# Designing an antibody Fv against small nuclear ribonucleoprotein G

Target, small nuclear ribonucleoprotein G from Alveolata: MGIFKSGSPADLRRFMDKRLDIKLNGKRHIVGLLRGYDNFMNLVLENTVEVTSKGNKEIGTVIIRGNSVVMWECLDKVHIK

Starting Fv, numbered sequentially along each chain: VH: QVQLQQSGADLVRPGASVKLSCTASGFTFTEYYIHWVKQRPEQGLEWIGRIDPENGDTKYAPKFQDKATLTADTSSNTAYLQLSSLTSEDTAVYYCGRLNEEDSWGQGTTLTVSS VL: DIVMTQSQKLMSTSVGDRVSITCKASQIISIHLAWYQQKPGQSPKPLIYLAMKRHTGVPDRFTGSGSGTDFTLTINNVQSDDLADYFCLQEKNLPWTFGAGTKLELK

Backbone model:
């Protein structure tokens, strides 16, 4: 599965319950399970880990504003119908 | 380019202390933990601990709590591992590293403890 | 402490084969697992972080998989340059702990 950048159309439905590796503005980096989304690419992630220069931090359930997302990719195998 | 340069091999007597160095370049030293790892052929790799160079905060594996002391000098971008009351069990290769997604290891320092 | 078990200490293979090296954690570690390659006289070389992400410069014939307690490093189309020791590291809980390693050698 390829890398998706901000402004790219994506059907997030097929990525529900999959691990997403997400790069945010400000050089922030998170990995979490996709549990919800909207048309503006606001995301709800669970079991979320923030990858930092001083290690990984478990940050739990978070809401990510779509405008903060620079790029993302899916880490799990996605079944194509 | 990220680099961690470690001090050269050392031969020391039992009961002595030694201080191994790890000098960082190519990144902002205070933004990353520096980890230390011991390697022996029969015991494999053992995590000793890590230090936050920004404030000196340390964490140690329990078995190294009374053996190892980690320090850092931000003026020289150098982390140090001090080992006390040396025995033959301290004979090993010691690595420093940044151990995360931007993983980088020093070249290792061989310490030999012998009478 | 979390014990990391690599049940195969030595694996014999041929160039071109597919090899799977396993690592099992004594407790759930989610995806907080890294894989390293080490050749004699060298520092460990990072291969995989977050159980499945390749470090920069690692060929795509190296893949990591797994979550929770059971993890696998798969090497497709083994090359002679891949003959080395391979070990896992859990980064979930302090103290961080390594597997004992799996040596990959030619038949």
């Amino acid at each position: 599965m390829g890398i998706f950048k901000s402004g790219s159309p994506a059907d997030l439905r097929r990525f529900m319950d999959k691990r997403l590796d997400i790069k945010l503005n400000g050089k922030r980096h998170i990995v979490g399970l996709l549990r919800g989304y909207d048309n503006f690419m606001n995301l709800v992630l669970e079991n979320t880990v923030e990858v930092t220069s001083k290690g990984n931090k478990e940050i739990g359930t978070v809401i990510i504003r779509g405008n903060s997302v620079v790029m993302w990719e899916c880490l799990d195998k996605v079944h194509i119908k | 380019q990220v680099q961690l340069q470690q001090s050269g091999a050392d031969l020391v007597r039992p009961g002595a202390s030694v201080k191994l160095s790890c000098t960082a370049s190519g990144f902002t030293f205070t933004e990353y933990y520096i980890h230390w790892v011991k390697q022996r052929p029969e015991q494999g790799l053992e995590w000793i601990g890590r230090i936050d160079p920004e404030n000196g905060d340390t964490k140690y594996a329990p078995k190294f709590q009374d053996k190892a002391t980690l320090t850092a000098d931000t003026s020289s971008n150098t982390a140090y591992l001090q080992l006390s009351s040396l025995t033959s069990e301290d004979t090993a290769v010691y690595y420093c590293g940044r151990l995360n997604e931007e993983d980088s290891w020093g070249q290792g320092t061989t310490l030999t403890v012998s009478s | 402490d979390i014990v990391m078990t690599q049940s195969q200490k030595l694996m014999s293979t041929s160039v071109g084969d597919r090899v799977s090296i396993t690592c099992k954690a004594s407790q759930i570690i989610s995806i907080h697992l890294a894989w390293y390659q080490q050749k004699p006289g060298q520092s460990p070389k990072p291969l995989i972080y977050l159980a499945m992400k390749r470090h920069t410069g690692v060929p795509d014939r190296f893949t990591g998989s797994g979550s929770g307690t059971d993890f696998t490093l798969t090497i497709n189309n083994v090359q002679s340059d891949d003959l080395a020791d391979y070990f896992c590291l859990q980064e979930k809980n302090l103290p961080w702990t390594f597997g004992a390693g799996t040596k990959l050698e030619l038949k």

All structures and binding changes described here are computed predictions, not experimental observations.

## The heavy-chain CDR-H3 and CDR-H2 loops

Is the heavy-chain E102D mutant expected to keep, gain or lose binding to the target?

Prediction: Likely to keep about the same level. The change shortens an acidic side chain in CDR-H3 while preserving its charge. Neither this mutant nor the starting design can be placed reliably on the target, so there are no contacts to interpret. The starting design remains the current lead.

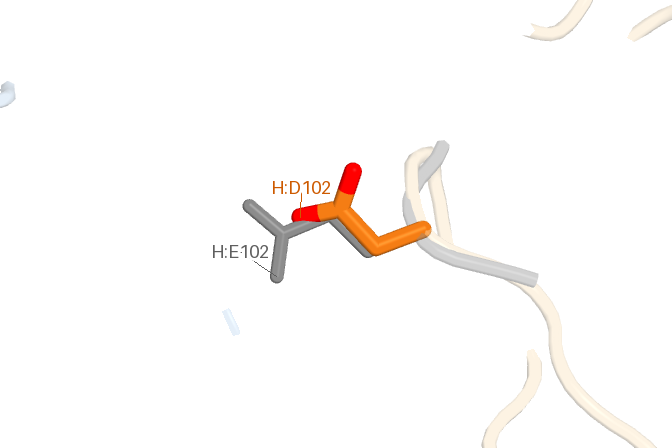
Heavy-chain E102D, with the old side chain in gray and the new one in orange; target residues, blue in these close-ups, are too distant to be drawn here. The close-ups each come from a single predicted structure, whose polar contacts are dashed; the text counts only contacts that most of the models share.

Would heavy-chain D52Y tighten or loosen the grip on the target?

Prediction: Tighten it. With tyrosine at this CDR-H2 position, the Fv settles into a defined orientation, and the ring rests against K54 in a target loop. Lysine has a long hydrocarbon stem beneath its charged tip, and an aromatic face against that stem may help to seat the binder. D52Y is carried forward, and this mutant becomes the current lead.

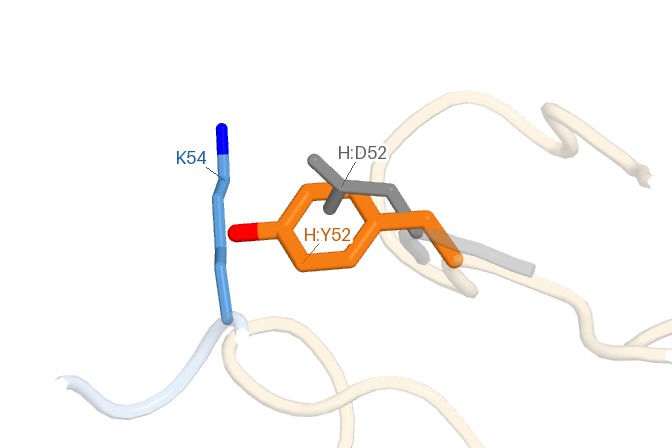
Heavy-chain D52Y, shown with target K54.

## The light-chain CDR-L3 and CDR-L2 loops

In your opinion, does light-chain L94V push the affinity of the binder up or down?

Prediction: Neither direction, it seems. Neither leucine nor valine at this CDR-L3 position stays in contact with the target. Trimming a hydrophobic side chain here probably costs the interface nothing and offers it nothing. The current lead stands.

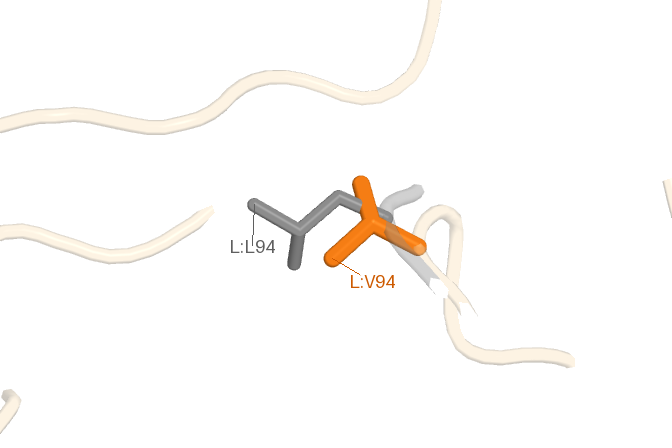
Light-chain L94V, with no target residue near enough to be drawn.

What is your verdict on light-chain K53N: a help, a hindrance, or neither for binding the target?

Prediction: Neither, really. In the current lead, this CDR-L2 lysine lies against target D21 and L75 and forms salt bridges with target D21 and E73. Asparagine gives up the salt bridges but hydrogen-bonds to D21 and still touches L75. Nearby, light-chain L50 gains a contact with target V49.

The new contacts may offset the lost ones, and a positive charge does not appear essential here. The change is not kept.

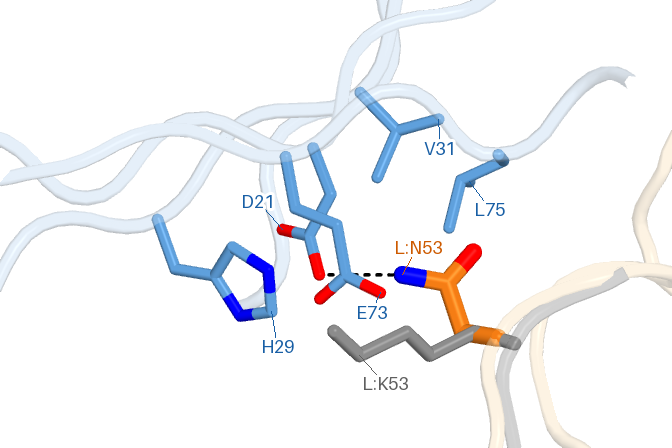
Light-chain K53N, shown with target D21, H29, V31, E73 and L75.

If the light-chain E91D mutant were made, would it lose grip on the target?

Prediction: No, its grip would stay about the same. The CDR-L3 glutamate only grazes target N56, and so does the shorter aspartate. With the charge preserved and the contact so marginal, the length of the side chain seems to matter little. The current lead is unchanged.

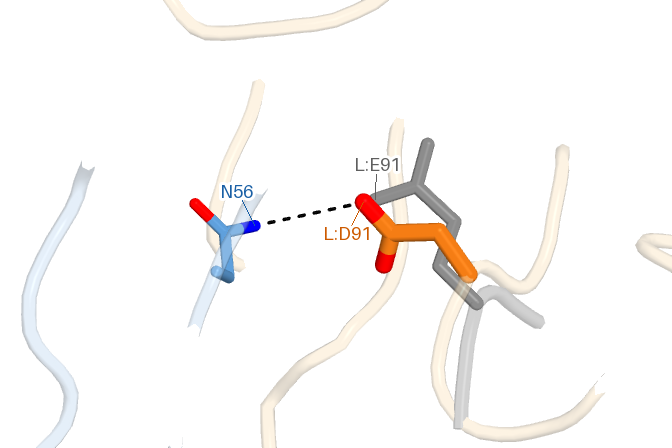
Light-chain E91D, shown with target N56.

## CDR-H1, CDR-H2 and the light-chain loops

Is a mutant combining heavy-chain Y33D, heavy-chain Y52D and light-chain K53F expected to keep, gain or lose binding?

Prediction: Likely to lose binding, by a wide margin. In the current lead, heavy-chain Y33 in CDR-H1 and Y52 in CDR-H2 both lean against target K54. The mutant removes both rings and also swaps the salt-bridging light-chain lysine for a bulky, uncharged phenylalanine.

It no longer has a dependable position on the target. Disturbing both patches at once may be too much, but no single change can be blamed. None is kept.

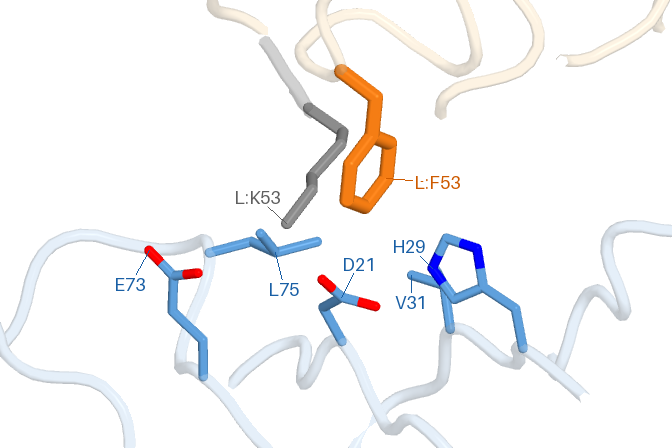
Light-chain K53F, shown with target D21, H29, V31, E73 and L75.

Would heavy-chain Y33N, together with light-chain K53I and L94V, tighten or loosen the grip on the target?

Prediction: Tighten it greatly. Where heavy-chain Y33 pressed against target K54, the smaller asparagine hydrogen-bonds to that residue's backbone. Light-chain I53 gives up the lysine's salt bridges and its contact with target D21, but stays against target L75, a natural partner for a branched hydrophobic side chain. Light-chain L50 gains a contact with target V49, while light-chain V94 still has no lasting contact.

L94V made little difference alone, so the gain probably comes from one or both of the other changes, whose effects cannot be separated. All three are carried into the current lead.

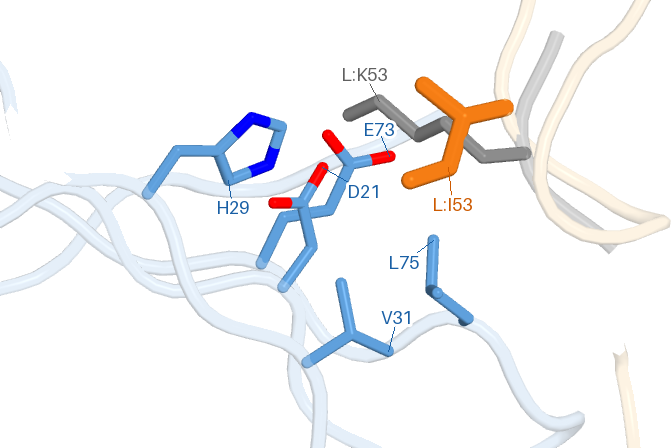
Light-chain K53I, shown with target D21, H29, V31, E73 and L75.

In your opinion, does heavy-chain Y52D, made in this lead, push the affinity up or down?

Prediction: Up. The tyrosine offered target K54 a surface to lie against, whereas aspartate both touches it and forms a salt bridge. Heavy-chain E54 also gains a salt bridge to that lysine, and the backbone of heavy-chain T30 gains a hydrogen bond to it. Heavy-chain N100 now hydrogen-bonds to the backbone of target S53, although light-chain H32 loses its packing against target E58.

This restores the starting residue, which fared worse than tyrosine in the original background and also appeared in the unfavorable mutant with heavy-chain Y33D. A plausible reading is that aspartate pays off only when the rest of the interface holds the target lysine in place. Y52D joins the current lead.

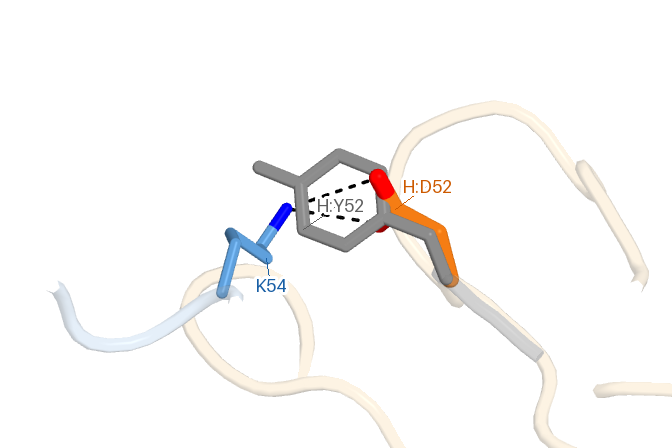
Heavy-chain Y52D, shown with target K54.

## Facing the target's strands and its S53–K54 loop

What is your verdict on light-chain L50Y: a help, a hindrance, or neither for binding?

Prediction: A severe hindrance. In the current lead, this CDR-L2 leucine nestles against V31 and V49 on the target's strands. With tyrosine there, the Fv cannot be placed with any certainty.

Leucine suits a small hydrophobic patch of valines, and a longer, rigid ring with a polar tip probably does not fit the same space. Because this is the only change, the predicted loss can be assigned to it. Leucine stays.

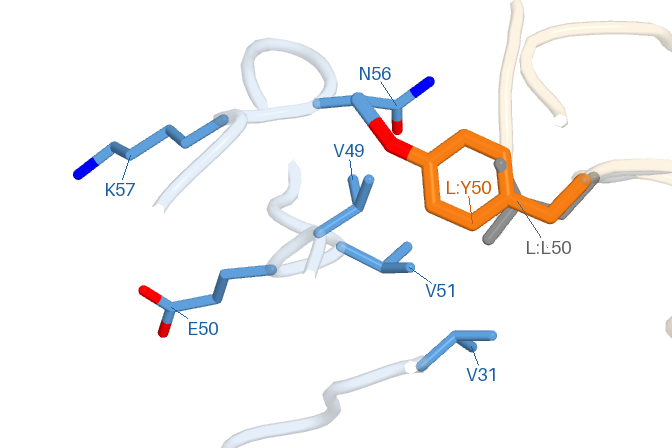
Light-chain L50Y, shown with target V31, V49, E50, V51, N56 and K57.

If the heavy-chain T30V mutant were made, would it lose grip on the target?

Prediction: No, its grip would be much the same. This CDR-H1 residue hydrogen-bonds to target K54 through its own backbone, and valine preserves that bond. Valine has nearly the shape of threonine without the hydroxyl, which therefore seems dispensable. The current lead retains threonine.

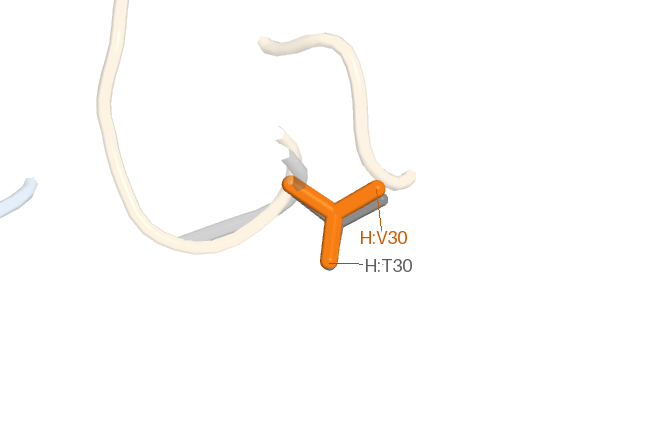
Heavy-chain T30V, with no target residue close enough to be drawn.

Is a mutant with light-chain I31Y, L50S and M52Y expected to keep, gain or lose binding?

Prediction: Likely to lose a great deal of binding. In the current lead, light-chain I31 in CDR-L1 rests on target R19 and V49, and light-chain L50 covers target V31 and V49. Light-chain M52 in CDR-L2 lies against target R19 and L75. The mutant has no well-defined placement.

Serine removes much of the leucine's hydrophobic surface, while the tyrosines add bulk where aliphatic side chains fitted. Any of these could be responsible, and all are discarded.

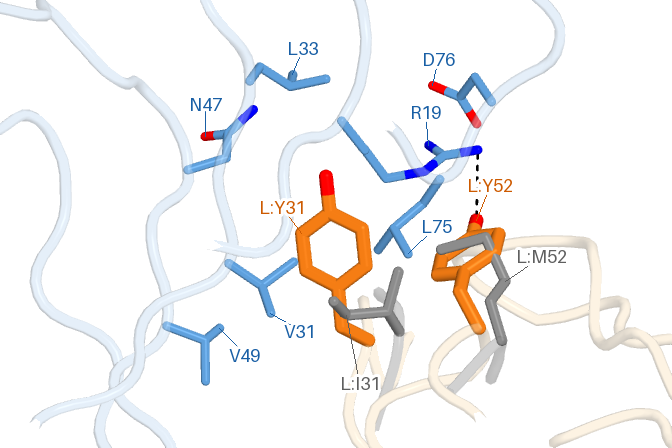
Light-chain I31Y and M52Y, shown with target R19, V31, L33, N47, V49, L75 and D76.

Would heavy-chain Y32Q tighten or loosen the grip on the target?

Prediction: Neither, likely. The CDR-H1 tyrosine sits against target S53, whereas glutamine only brushes target S53 and K54. Heavy-chain N100 gains packing against that serine, perhaps making up for the missing ring. An aromatic residue does not seem necessary here, but the current lead stays as it is.

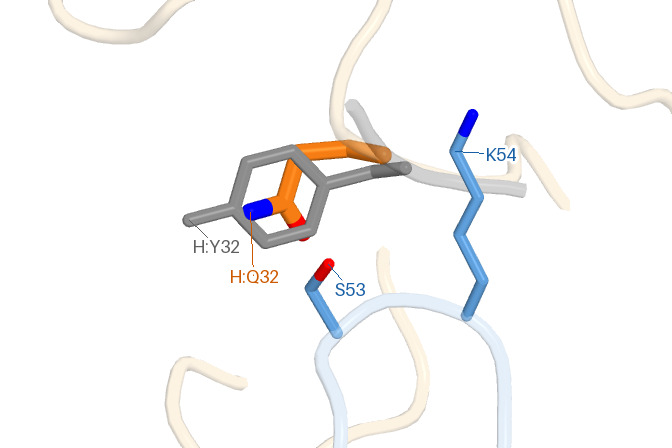
Heavy-chain Y32Q, shown with target S53 and K54.

In your opinion, does heavy-chain Y32W, combined with light-chain L50K and I53Y, push the affinity up or down?

Prediction: Down, steeply. The residues being replaced touch target S53 (heavy-chain Y32), target V31 and V49 (light-chain L50) and target L75 (light-chain I53). The mutant's orientation on the target is uncertain.

Lysine would bring a charge onto the valine patch, and the larger rings could crowd their sites. The earlier sensitivity of light-chain L50 makes L50K a reasonable suspect, though this mutant does not isolate it. The current lead is retained.

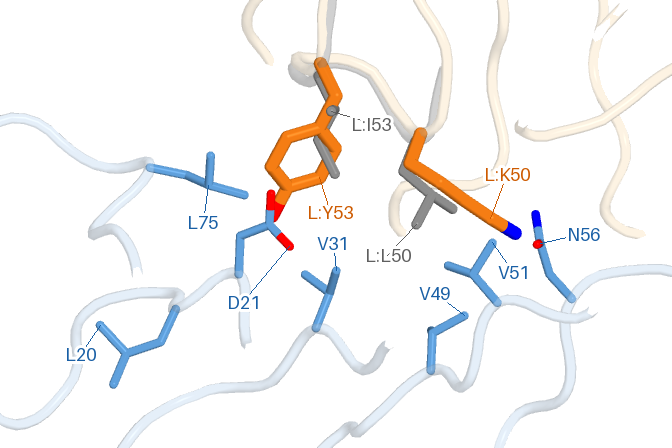
Light-chain I53Y and L50K, laid onto the earlier design's pose and shown with target L20, D21, V31, V49, V51, N56 and L75.

What is your verdict on heavy-chain E31R and N33L with light-chain S30T: a help, a hindrance, or neither for binding?

Prediction: Neither, really. Heavy-chain position 31 hydrogen-bonds to target S53 through its own backbone, and the bond survives the charge reversal. Heavy-chain L33 loses the asparagine's hydrogen bond to the backbone of target K54 but still lies against that lysine. In CDR-L1, light-chain T30 skims target E58 just as serine did.

The asparagine's hydrogen bond thus appears dispensable in this combination, although opposing effects could be cancelling out. None of the changes is adopted.

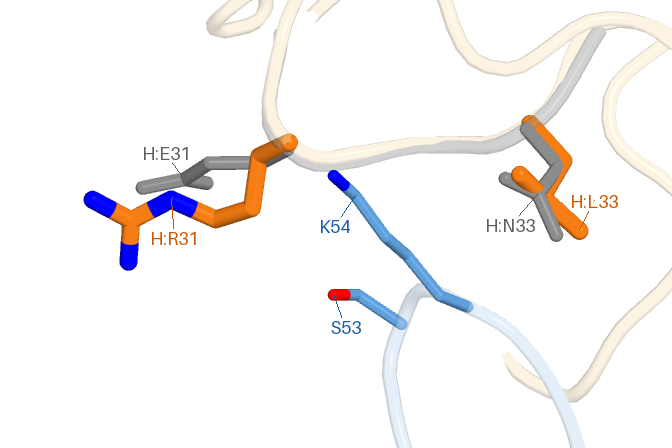
Heavy-chain N33L and E31R, shown with target S53 and K54.

If a mutant with heavy-chain N100M and light-chain M52F and I53F were made, would it lose grip on the target?

Prediction: Yes, its grip would loosen sharply. Heavy-chain N100 in CDR-H3 hydrogen-bonds to the backbone of target S53, a role that methionine's side chain is poorly suited to fill. Light-chain M52 and I53 both touch target L75, with M52 also reaching target R19, and neighboring phenylalanines may be too bulky there.

No trustworthy arrangement of the complex emerges, so the lost hydrogen bond and the possible crowding cannot be told apart. The changes are not kept.

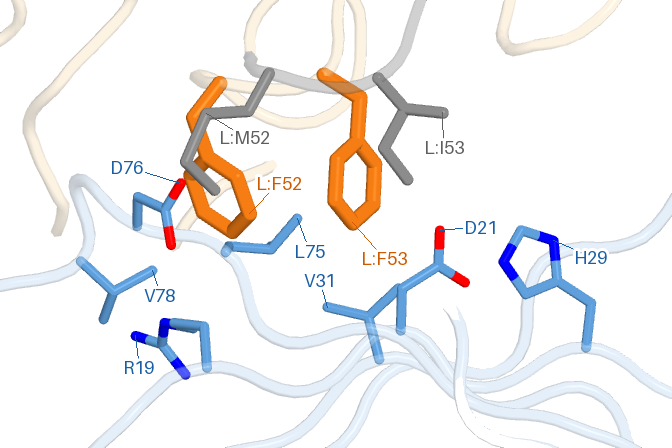
Light-chain I53F and M52F, shown with target R19, D21, H29, V31, L75, D76 and V78.

## The whole interface

The best design overall carries heavy-chain Y33N and light-chain K53I and L94V, with heavy-chain position 52 back at its original aspartate. It is predicted to bind far better than the starting Fv, and its interface is modelled with confidence.

Final Fv: VH: QVQLQQSGADLVRPGASVKLSCTASGFTFTEYNIHWVKQRPEQGLEWIGRIDPENGDTKYAPKFQDKATLTADTSSNTAYLQLSSLTSEDTAVYYCGRLNEEDSWGQGTTLTVSS VL: DIVMTQSQKLMSTSVGDRVSITCKASQIISIHLAWYQQKPGQSPKPLIYLAMIRHTGVPDRFTGSGSGTDFTLTINNVQSDDLADYFCLQEKNVPWTFGAGTKLELK

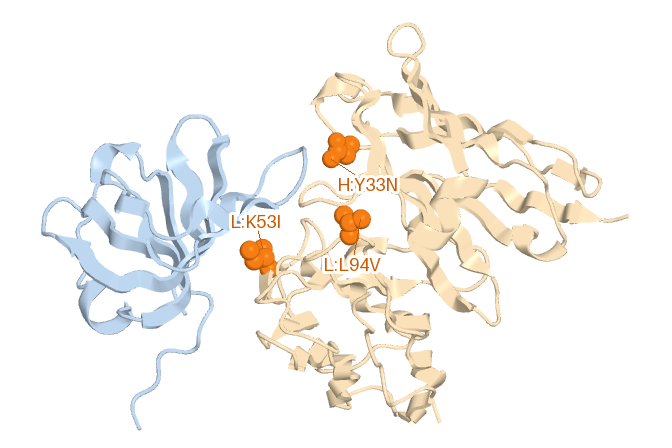
The final complex, with the target in pale blue, the binder in pale orange and side chains that differ from the start as orange spheres.

On the heavy chain, the predictions favor a polar, acidic cradle for the target's S53–K54 loop. Heavy-chain D52 and E54 pair with the lysine's charge, while N33 and N100 hydrogen-bond to the loop's backbone. The advantage of D52 depends on its surroundings, and leucine is tolerated at position 33 in combination. Heavy-chain positions 30 and 31 bond through their own backbones and accept other side chains, and position 32 accepts glutamine.

On the light chain, the predictions favor medium-sized aliphatic side chains: I31, L50, M52 and I53 cover the target surface formed by R19, V31, V49 and L75. Other modelled contacts, not tested by any change, complete the interface. Heavy-chain E101 meets target H29 and V51, light-chain Y49 rests on target H29, and light-chain H32 and K92 engage target E58.

The clearest thing to avoid is tyrosine in place of light-chain L50. Serine or lysine there, and aromatic rings at light-chain positions 31, 52 or 53, also accompany large predicted losses, though only in combinations. Conservative changes at light-chain positions 91 and 94 are predicted to offer little.